# A helical minibinder against diadenosine hexaphosphate hydrolase

The target is diadenosine hexaphosphate hydrolase, a Nudix enzyme that cleaves dinucleoside polyphosphates. Its site spans several strands and neighbouring loops and helices, mixing aromatic rings with charged side chains.

Target sequence: MIEATSCGGVVIHRGKILTLYKSYRNRYEGWVLPKGTVEPGETHEQTALREVMEEAGVRATIVKYIGKSQYNFTVPEDVVFKEVHWYLMTADNYHSKPQREEFFVDSGYYKFHEIYHLLRFSNEKQIVERAYQEYLEMRSNGLWGKQHKYY

Starting binder sequence: SKAKKLLDDIDQYLAEIINELKEKGKIDISFVKDLLDEYKDVKKSGKKESEEIAKELKKEITLAYKAIIAILKKIDLDKLSKEEKKVVKEIKY

The predicted pose of the binder on its target:
């Protein structure tokens, strides 16, 4: 079995969603969410926060776990099974700095309806939709932006 | 590493294409051609860091080939477009 676990984040600031444009030699390109593989000794939350910082230059705060997406396929005599664990996050501002050495050439915060159609991967569209619904509910209940202040 | 970050995305592209082939009987040959072209370009560069990327691309191309061929043995070839049939011929033989 060929398997890997990655973690990533849906970072929302003032209703807009952090997204990266990845482009390697103009062949593997598109808007994607920040994510990456779990490293030895990391929790899933640590991985998600690290990857958001490394890829987008954003210091984010985790609000809650959204869920996971999976992609898998079968080859003769083996199975590829990969999953991504996603966290809803906040940020303090609109600043971002895409990590060009990892082929991220643009980044920013975009409205849900804009980025939902632009995202390259169908499973990331589903995660963003779920995260945005959670954000809207928390906002309507007066809970958005207060999670790290509850004691 | 840069190679690991690139390969994470390639596996995601591959999984999506393979599932569409399995579910709809349609082949997205552009991705496989892009993998092959990238392998050739990286290999031609001759740089040491490019050799690691080329090695991993070769693994991904092999994985794609095995998965596509296994599925092609089970699908109705009459449902493929002219272009898709041409690619199936190139991949299979």
């Amino acid at each position: 079995m060929i398997e890997a676990t990655s973690c990533g984040g849906v970072v929302i600031h003032r209703g807009k969603i952090l997204t990266l444009y990845k482009s390697y030699r103009n062949r593997y390109e598109g808007w994607v969410l920040p994510k990456g593989t779990v490293e030895p000794g990391e929790t899933h939350e640590q991985t998600a926060l690290r990857e958001v910082m490394e890829e987008a230059g954003v210091r984010a705060t985790i609000v809650k776990y959204i869920g996971k997406s999976q992609y898998n396929f079968t080859v003769p005599e083996d199975v590829v099974f990969k999953e991504v664990h996603w966290y809803l996050m906040t940020a303090d501002n609109y600043h971002s700095k895409p990590q060009r050495e990892e082929f991220f050439v643009d980044s920013g915060y975009y409205k849900f309806h804009e980025i939902y159609h632009l995202l390259r991967f169908s499973n990331e569209k589903q995660i963003v939709e779920r995260a945005y619904q959670e954000y809207l509910e928390m906002r309507s209940n007066g809970l958005w932006g207060k999670q790290h202040k509850y004691y | 590493s840069k190679a690991k970050k690139l390969l994470d995305d390639i596996d995601q592209y591959l999984a999506e294409i393979i599932n569409e082939l399995k579910e709809k009987g349609k082949i997205d040959i552009s991705f496989v051609k892009d993998l092959l072209d990238e392998y050739k370009d990286v290999k031609k560069s001759g740089k040491k860091e490019s050799e690691e990327i080329a090695k991993e691309l070769k693994k991904e191309i092999t994985l794609a080939y095995k998965a596509i061929i296994a599925i092609l043995k089970k699908i109705d070839l009459d449902k493929l477009s002219k272009e898709e049939k041409k690619v199936v011929k190139e991949i299979k033989y």

Every structure and outcome here is a computed prediction, and none rests on a binding measurement. Each design is made from the running best, initially the starting binder, and compared with it.

## The target's aromatic side chains and their charged neighbours

What happens when binder helix 1 takes Q12D and Y13F? The predicted effect is negative, and the model cannot place the binder reliably. Originally, binder Gln12 hydrogen-bonds to target Lys35 and Asn123, and binder Tyr13 to the backbone of target Glu29. Aspartate may be too short and phenylalanine lacks the hydroxyl, but this design cannot separate the two.

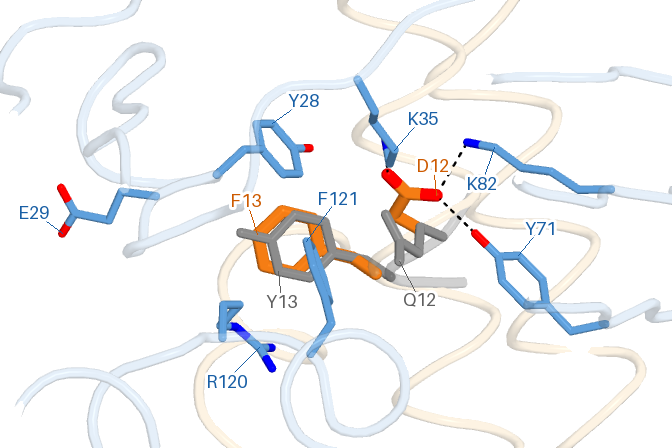
Q12D and Y13F near target Tyr28, Glu29, Lys35 and Phe121, with old side chains gray, new ones orange and target residues blue. Only one of the repeated predictions is pictured each time, with dashes for its possible hydrogen bonds; a bond that most other predictions lack is treated as absent in the text.

And if Y13F comes with E38T, in helix 2? Predicted affinity rises sharply, and this becomes the running best. Binder Phe13 still lies against target Tyr28, Arg120 and Phe121, so the hydrogen bond seems dispensable. Binder Thr38 gives up glutamate's bonds to target Tyr24, Arg25 and Arg27, and only grazes Arg27 and Tyr28. These contacts do not explain the gain.

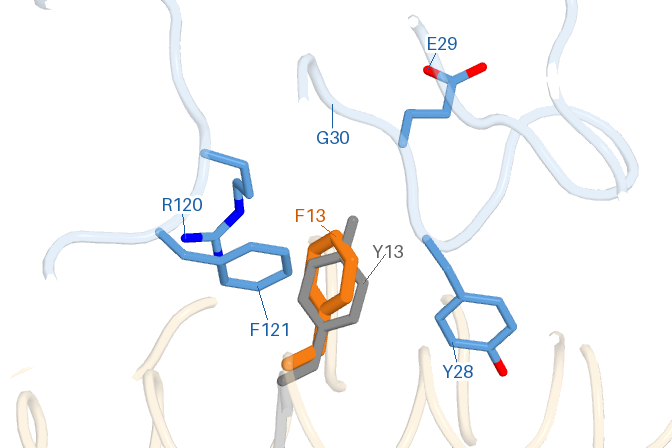
Y13F among target Tyr28, Glu29, Arg120 and Phe121.

How does F13L fare with K66V, in helix 3? By the model, it is far less likely to bind, and no dependable pose emerges. Binder Lys66 only brushes target Pro76, whereas binder Phe13 sits among target Tyr28, Arg120 and Phe121. Losing a flat ring there is the likelier cause.

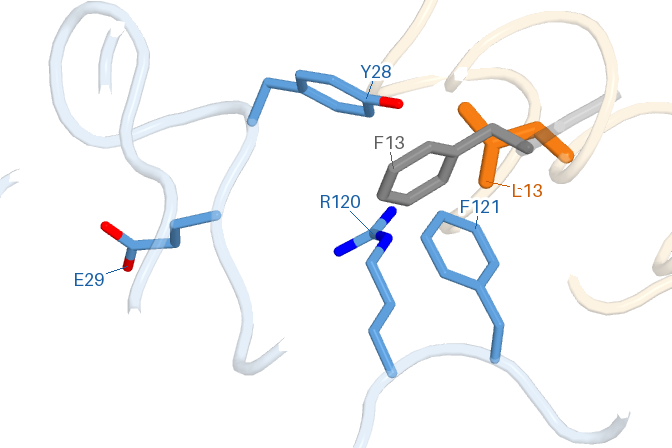
F13L beside target Tyr28, Arg120 and Phe121.

What about K5L in helix 1, with D28S in a binder loop? Predicted affinity falls steeply. Binder Leu5 still touches target Glu102 but cannot make lysine's salt bridges to target Glu51 and Glu55. Binder position 28 has no lasting target contact in either form, which points to the lost positive charge, though an effect on the loop remains possible.

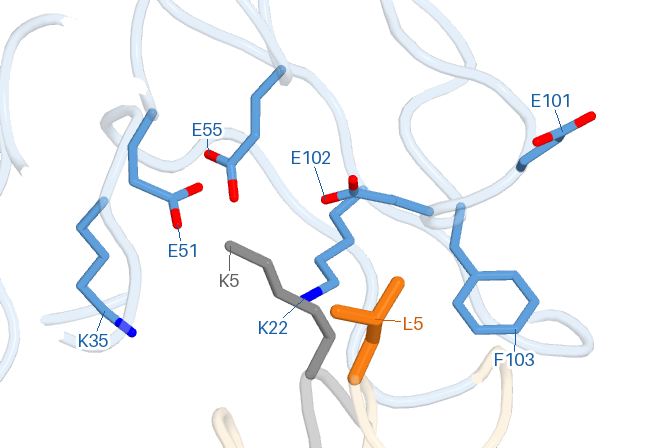
K5L with target Glu51, Glu55 and Glu102.

Where does F13Y lead when joined by F31E, in helix 2? The predicted effect is positive, and both mutations are carried forward alongside E38T. Binder Tyr13 has the same partners as phenylalanine. Binder position 31 trades contact with target Tyr28 for a salt bridge to target Arg120, and binder Ala64 now meets target Phe73. The new charge pair is a plausible reason, although it is not tested alone.

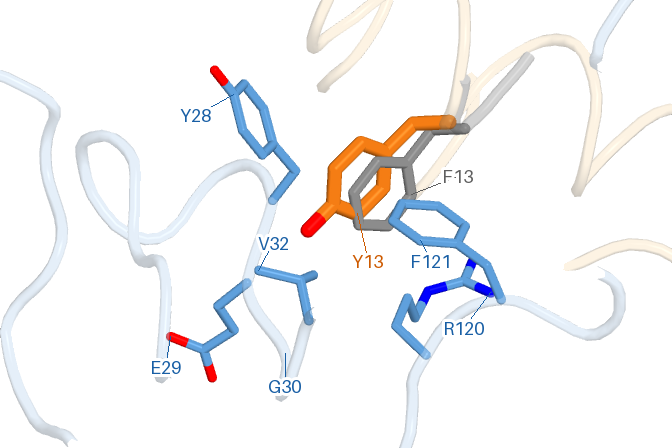
F13Y among target Tyr28, Arg120 and Phe121.

## Around target Lys22 and Tyr28

What follows from D9I and E16D, both in helix 1? Predicted affinity falls a long way. Binder Ile9 still touches target Lys22 but loses aspartate's salt bridge to it. The shorter binder Asp16 pairs with target Arg120 and gives up glutamate's hydrogen bonds to target Ser122. Either loss could outweigh the new contacts.

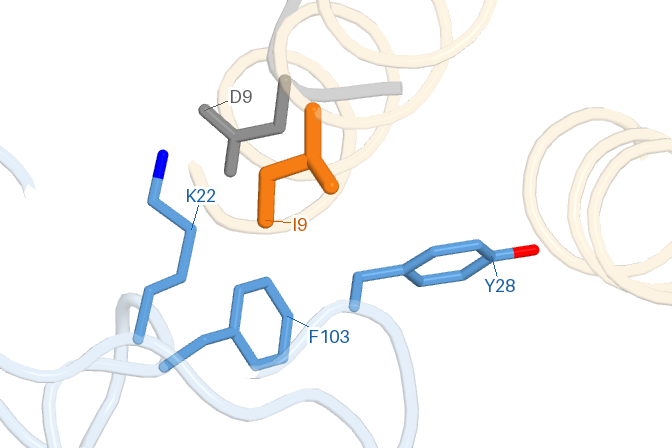
D9I beside target Lys22, Tyr28 and Phe103.

How does the site respond to I10W in helix 1 and T38I in helix 2? The predicted effect is strongly negative. Both positions keep their target partners, Tyr28 for the first and Tyr24 and Tyr28 for the second. Elsewhere, binder Glu16 loses a hydrogen bond to target Ser122, and binder Glu20 its salt bridge to target Arg120. Added bulk may nudge helix 1 away from these polar partners.

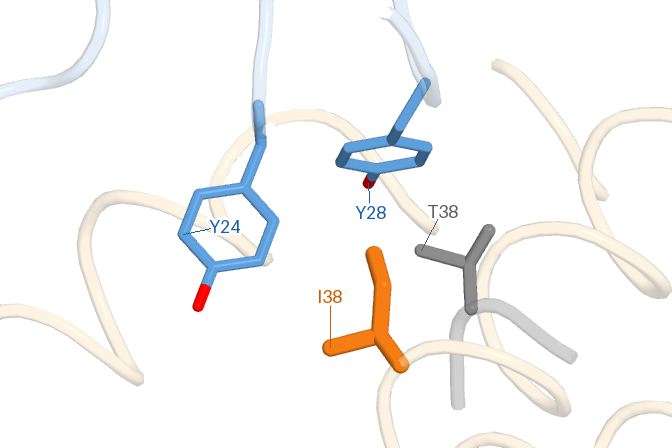
T38I near target Tyr24 and Tyr28, with the old binder laid onto the new pose.

What do D9P and E16P do? They make the design much less likely to bind, by the model, which finds no trustworthy placement. Proline cannot replace the carboxylates that engage target Lys22 and Ser122. It also lacks the backbone amide hydrogen that a helix uses, so helix 1 itself may be disrupted.

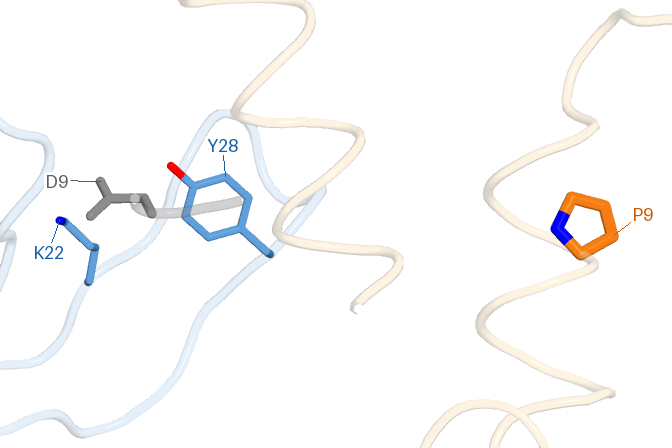
D9P near target Lys22 and Tyr28, with the variant laid onto the earlier design's pose.

What if D9P is paired with E60D, in helix 3? Again predicted affinity falls sharply, and the pose is uncertain. In the running best, binder Glu60 rests against target Ile2 and Val80 and pairs with target Lys82, a reach aspartate may lack. Proline is the shared suspect in these two designs, but neither isolates it.

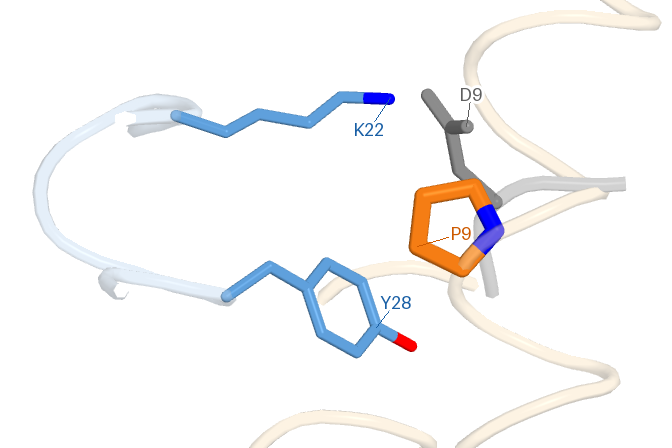
D9P beside target Lys22 and Tyr28.

How do D9E and, in helix 3, A64M compare with the running best? Their predicted effect is large and negative. Binder Glu9 keeps the salt bridge to target Lys22, while binder Met64 only skims target Phe73, against which alanine fits. Binder Ile10 also loses target Tyr28. Charge is preserved, so the extra length of either side chain may disturb the fit.

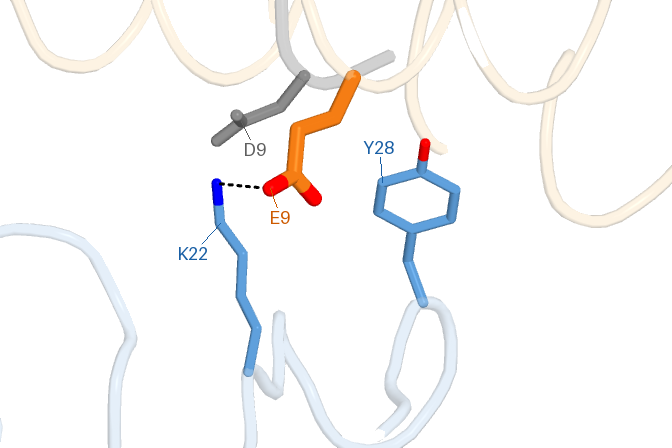
D9E with target Lys22 and Tyr28.

## The strands carrying target Tyr71, Phe73 and Lys82

What comes of D11H in helix 1, together with A64Q? The model rates this design far less likely to bind and cannot settle on a pose. Binder Asp11 and Ala64 both contact target Phe73 in the running best, and Asp11 also pairs with target Lys82. Histidine removes that negative charge, and two larger side chains may crowd the target ring.

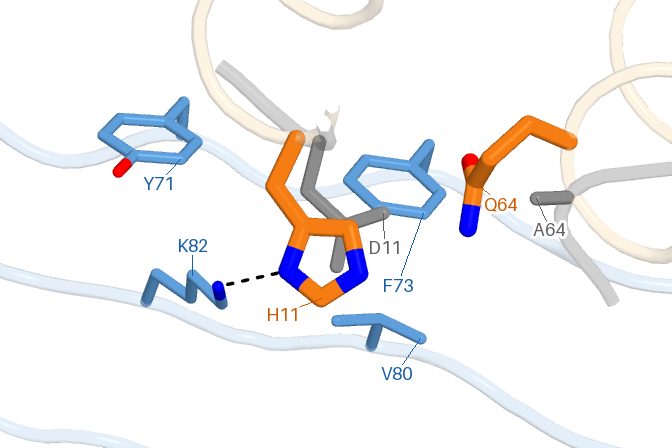
D11H and A64Q around target Tyr71, Phe73, Val80 and Lys82.

Which way do D8N in helix 1 and D34E in helix 2 move things? Predicted affinity falls greatly. Binder Asp8 hydrogen-bonds to target Thr37 and Tyr71 and forms a salt bridge with target Lys82, while asparagine hardly engages them. Binder Glu34 stays against target Arg27. Since asparagine is about the size of aspartate, the missing charge is the probable cause.

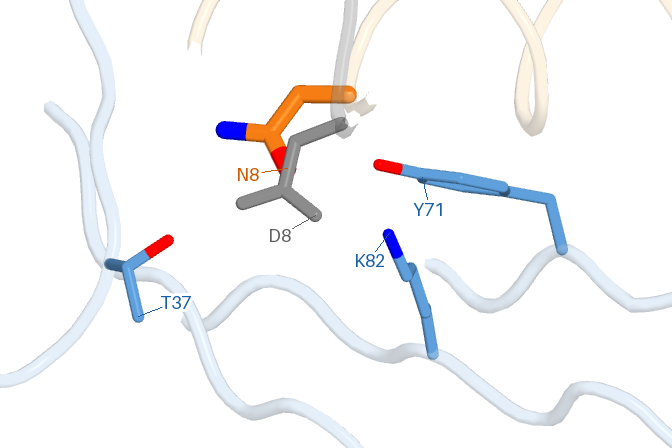
D8N beside target Thr37, Tyr71 and Lys82.

## Helices 1 and 2 across the site

What is the result of combining D9V and T38L? The predicted effect is strongly negative, and the binder shifts on the target. Binder Val9 touches target Lys22 without a salt bridge, and binder Leu38 keeps target Tyr28 but loses Tyr24. Binder Asp8 also lets go of target Thr37 and Lys82. Hydrophobic contact seems a poor substitute for the polar links that position helix 1.

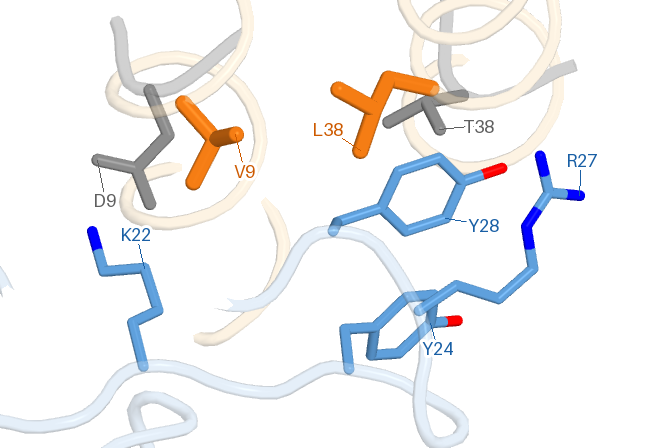
D9V and T38L with target Lys22, Tyr24, Arg27 and Tyr28.

How about Y13H, with D41Q in helix 2? Predicted affinity falls far below that of the running best. Binder His13 keeps tyrosine's neighbours and adds a hydrogen bond to target Arg120. Binder Gln41 still bonds to target Tyr24 but loses aspartate's salt bridges to target Arg25 and Arg27. That lost charge, the smaller and more polar ring at position 13, or both may be responsible.

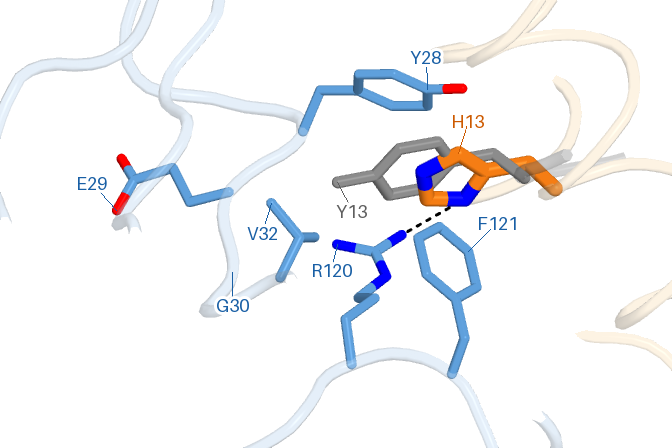
Y13H among target Tyr28, Arg120 and Phe121.

What happens with D41K and, in helix 3, K73G? By the model, binding becomes much less likely, with no reliable arrangement of the complex. Lysine at binder position 41 would face the like charges of target Arg25 and Arg27. Binder Lys73 has no persistent target contact, but glycine could loosen its helix.

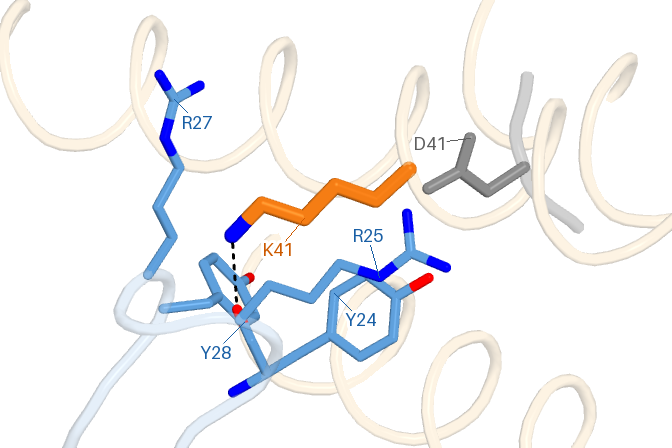
D41K near target Tyr24, Arg25 and Arg27.

How does a design with Y13W and D34Y do? The predicted effect is negative, though milder than for the other designs made from this running best. Binder Trp13 keeps tyrosine's partners and adds target Glu29, and binder Tyr34 gains contact and a backbone hydrogen bond with target Tyr28. Binder Asp9, however, loses touch with that ring. The contacts give no clear explanation.

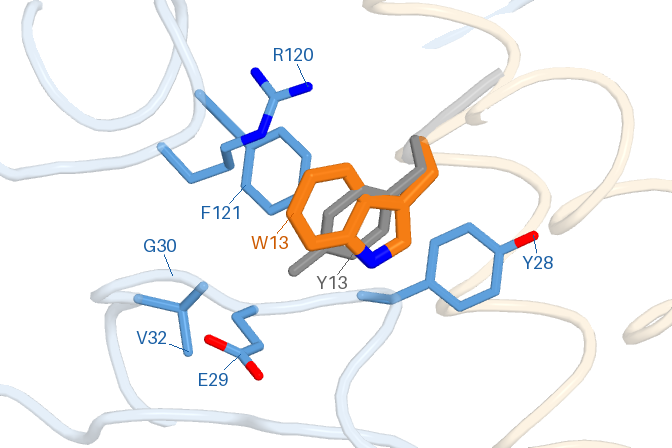
Y13W among target Tyr28, Glu29, Arg120 and Phe121.

And what of D8W, with D37E in helix 2? Predicted affinity falls heavily, and the binder's placement is in doubt. Tryptophan puts a large neutral ring where binder Asp8 engages target Thr37, Tyr71 and Lys82, probably a mismatch in both size and charge. Lengthening binder Asp37 may also disturb its contact with target Arg27.

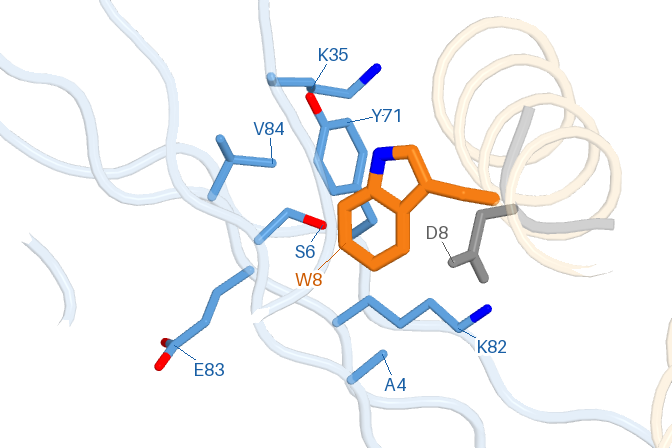
D8W near target Lys35, Tyr71 and Lys82.

## The whole interface

The best design overall comes from the F13Y and F31E step. Because that step restores tyrosine, it differs from the start only by F31E and E38T, and its predicted affinity is far higher, in a pose the model is confident of.

Final binder sequence: SKAKKLLDDIDQYLAEIINELKEKGKIDISEVKDLLDTYKDVKKSGKKESEEIAKELKKEITLAYKAIIAILKKIDLDKLSKEEKKVVKEIKY

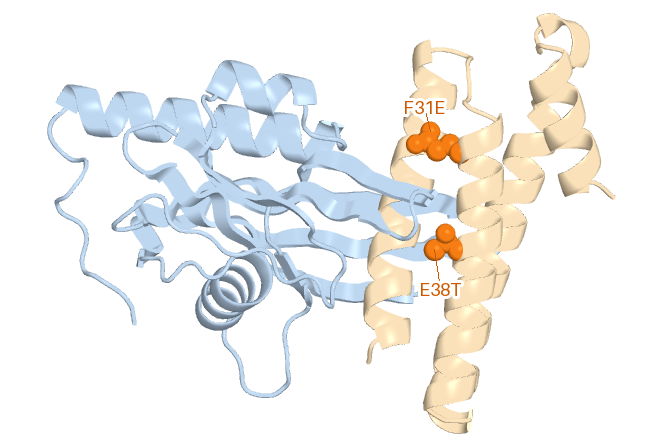
The final complex, with the target pale blue, the binder pale orange and the side chains that differ from the start as orange spheres.

What, then, does this target want? The predictions favor acidic side chains facing its lysines and arginines. On binder helix 1, Asp8 and Asp11 pair with target Lys82, and Asp9 with target Lys22. On helix 2, Glu31 pairs with target Arg120, and Asp41 with target Arg25 and Arg27. Binder Lys5 reverses the pattern, meeting target Glu102. The longer polar side chains of binder Gln12 and Glu16 supply hydrogen bonds, including those to target Lys35 and Ser122 respectively.

For shape, the predictions favor tyrosine or phenylalanine at binder position 13, among target Tyr28, Arg120 and Phe121. They also favor small residues against other target rings: binder Thr38 beside target Tyr24 and Tyr28, and binder Ala64 beside target Phe73.

They disfavor removing or reversing the paired charges, adding bulk at binder positions 8, 9, 10, 38 and 64, and putting proline or glycine into the helices. Since every design changes two residues at once, each of these single-position preferences remains an inference.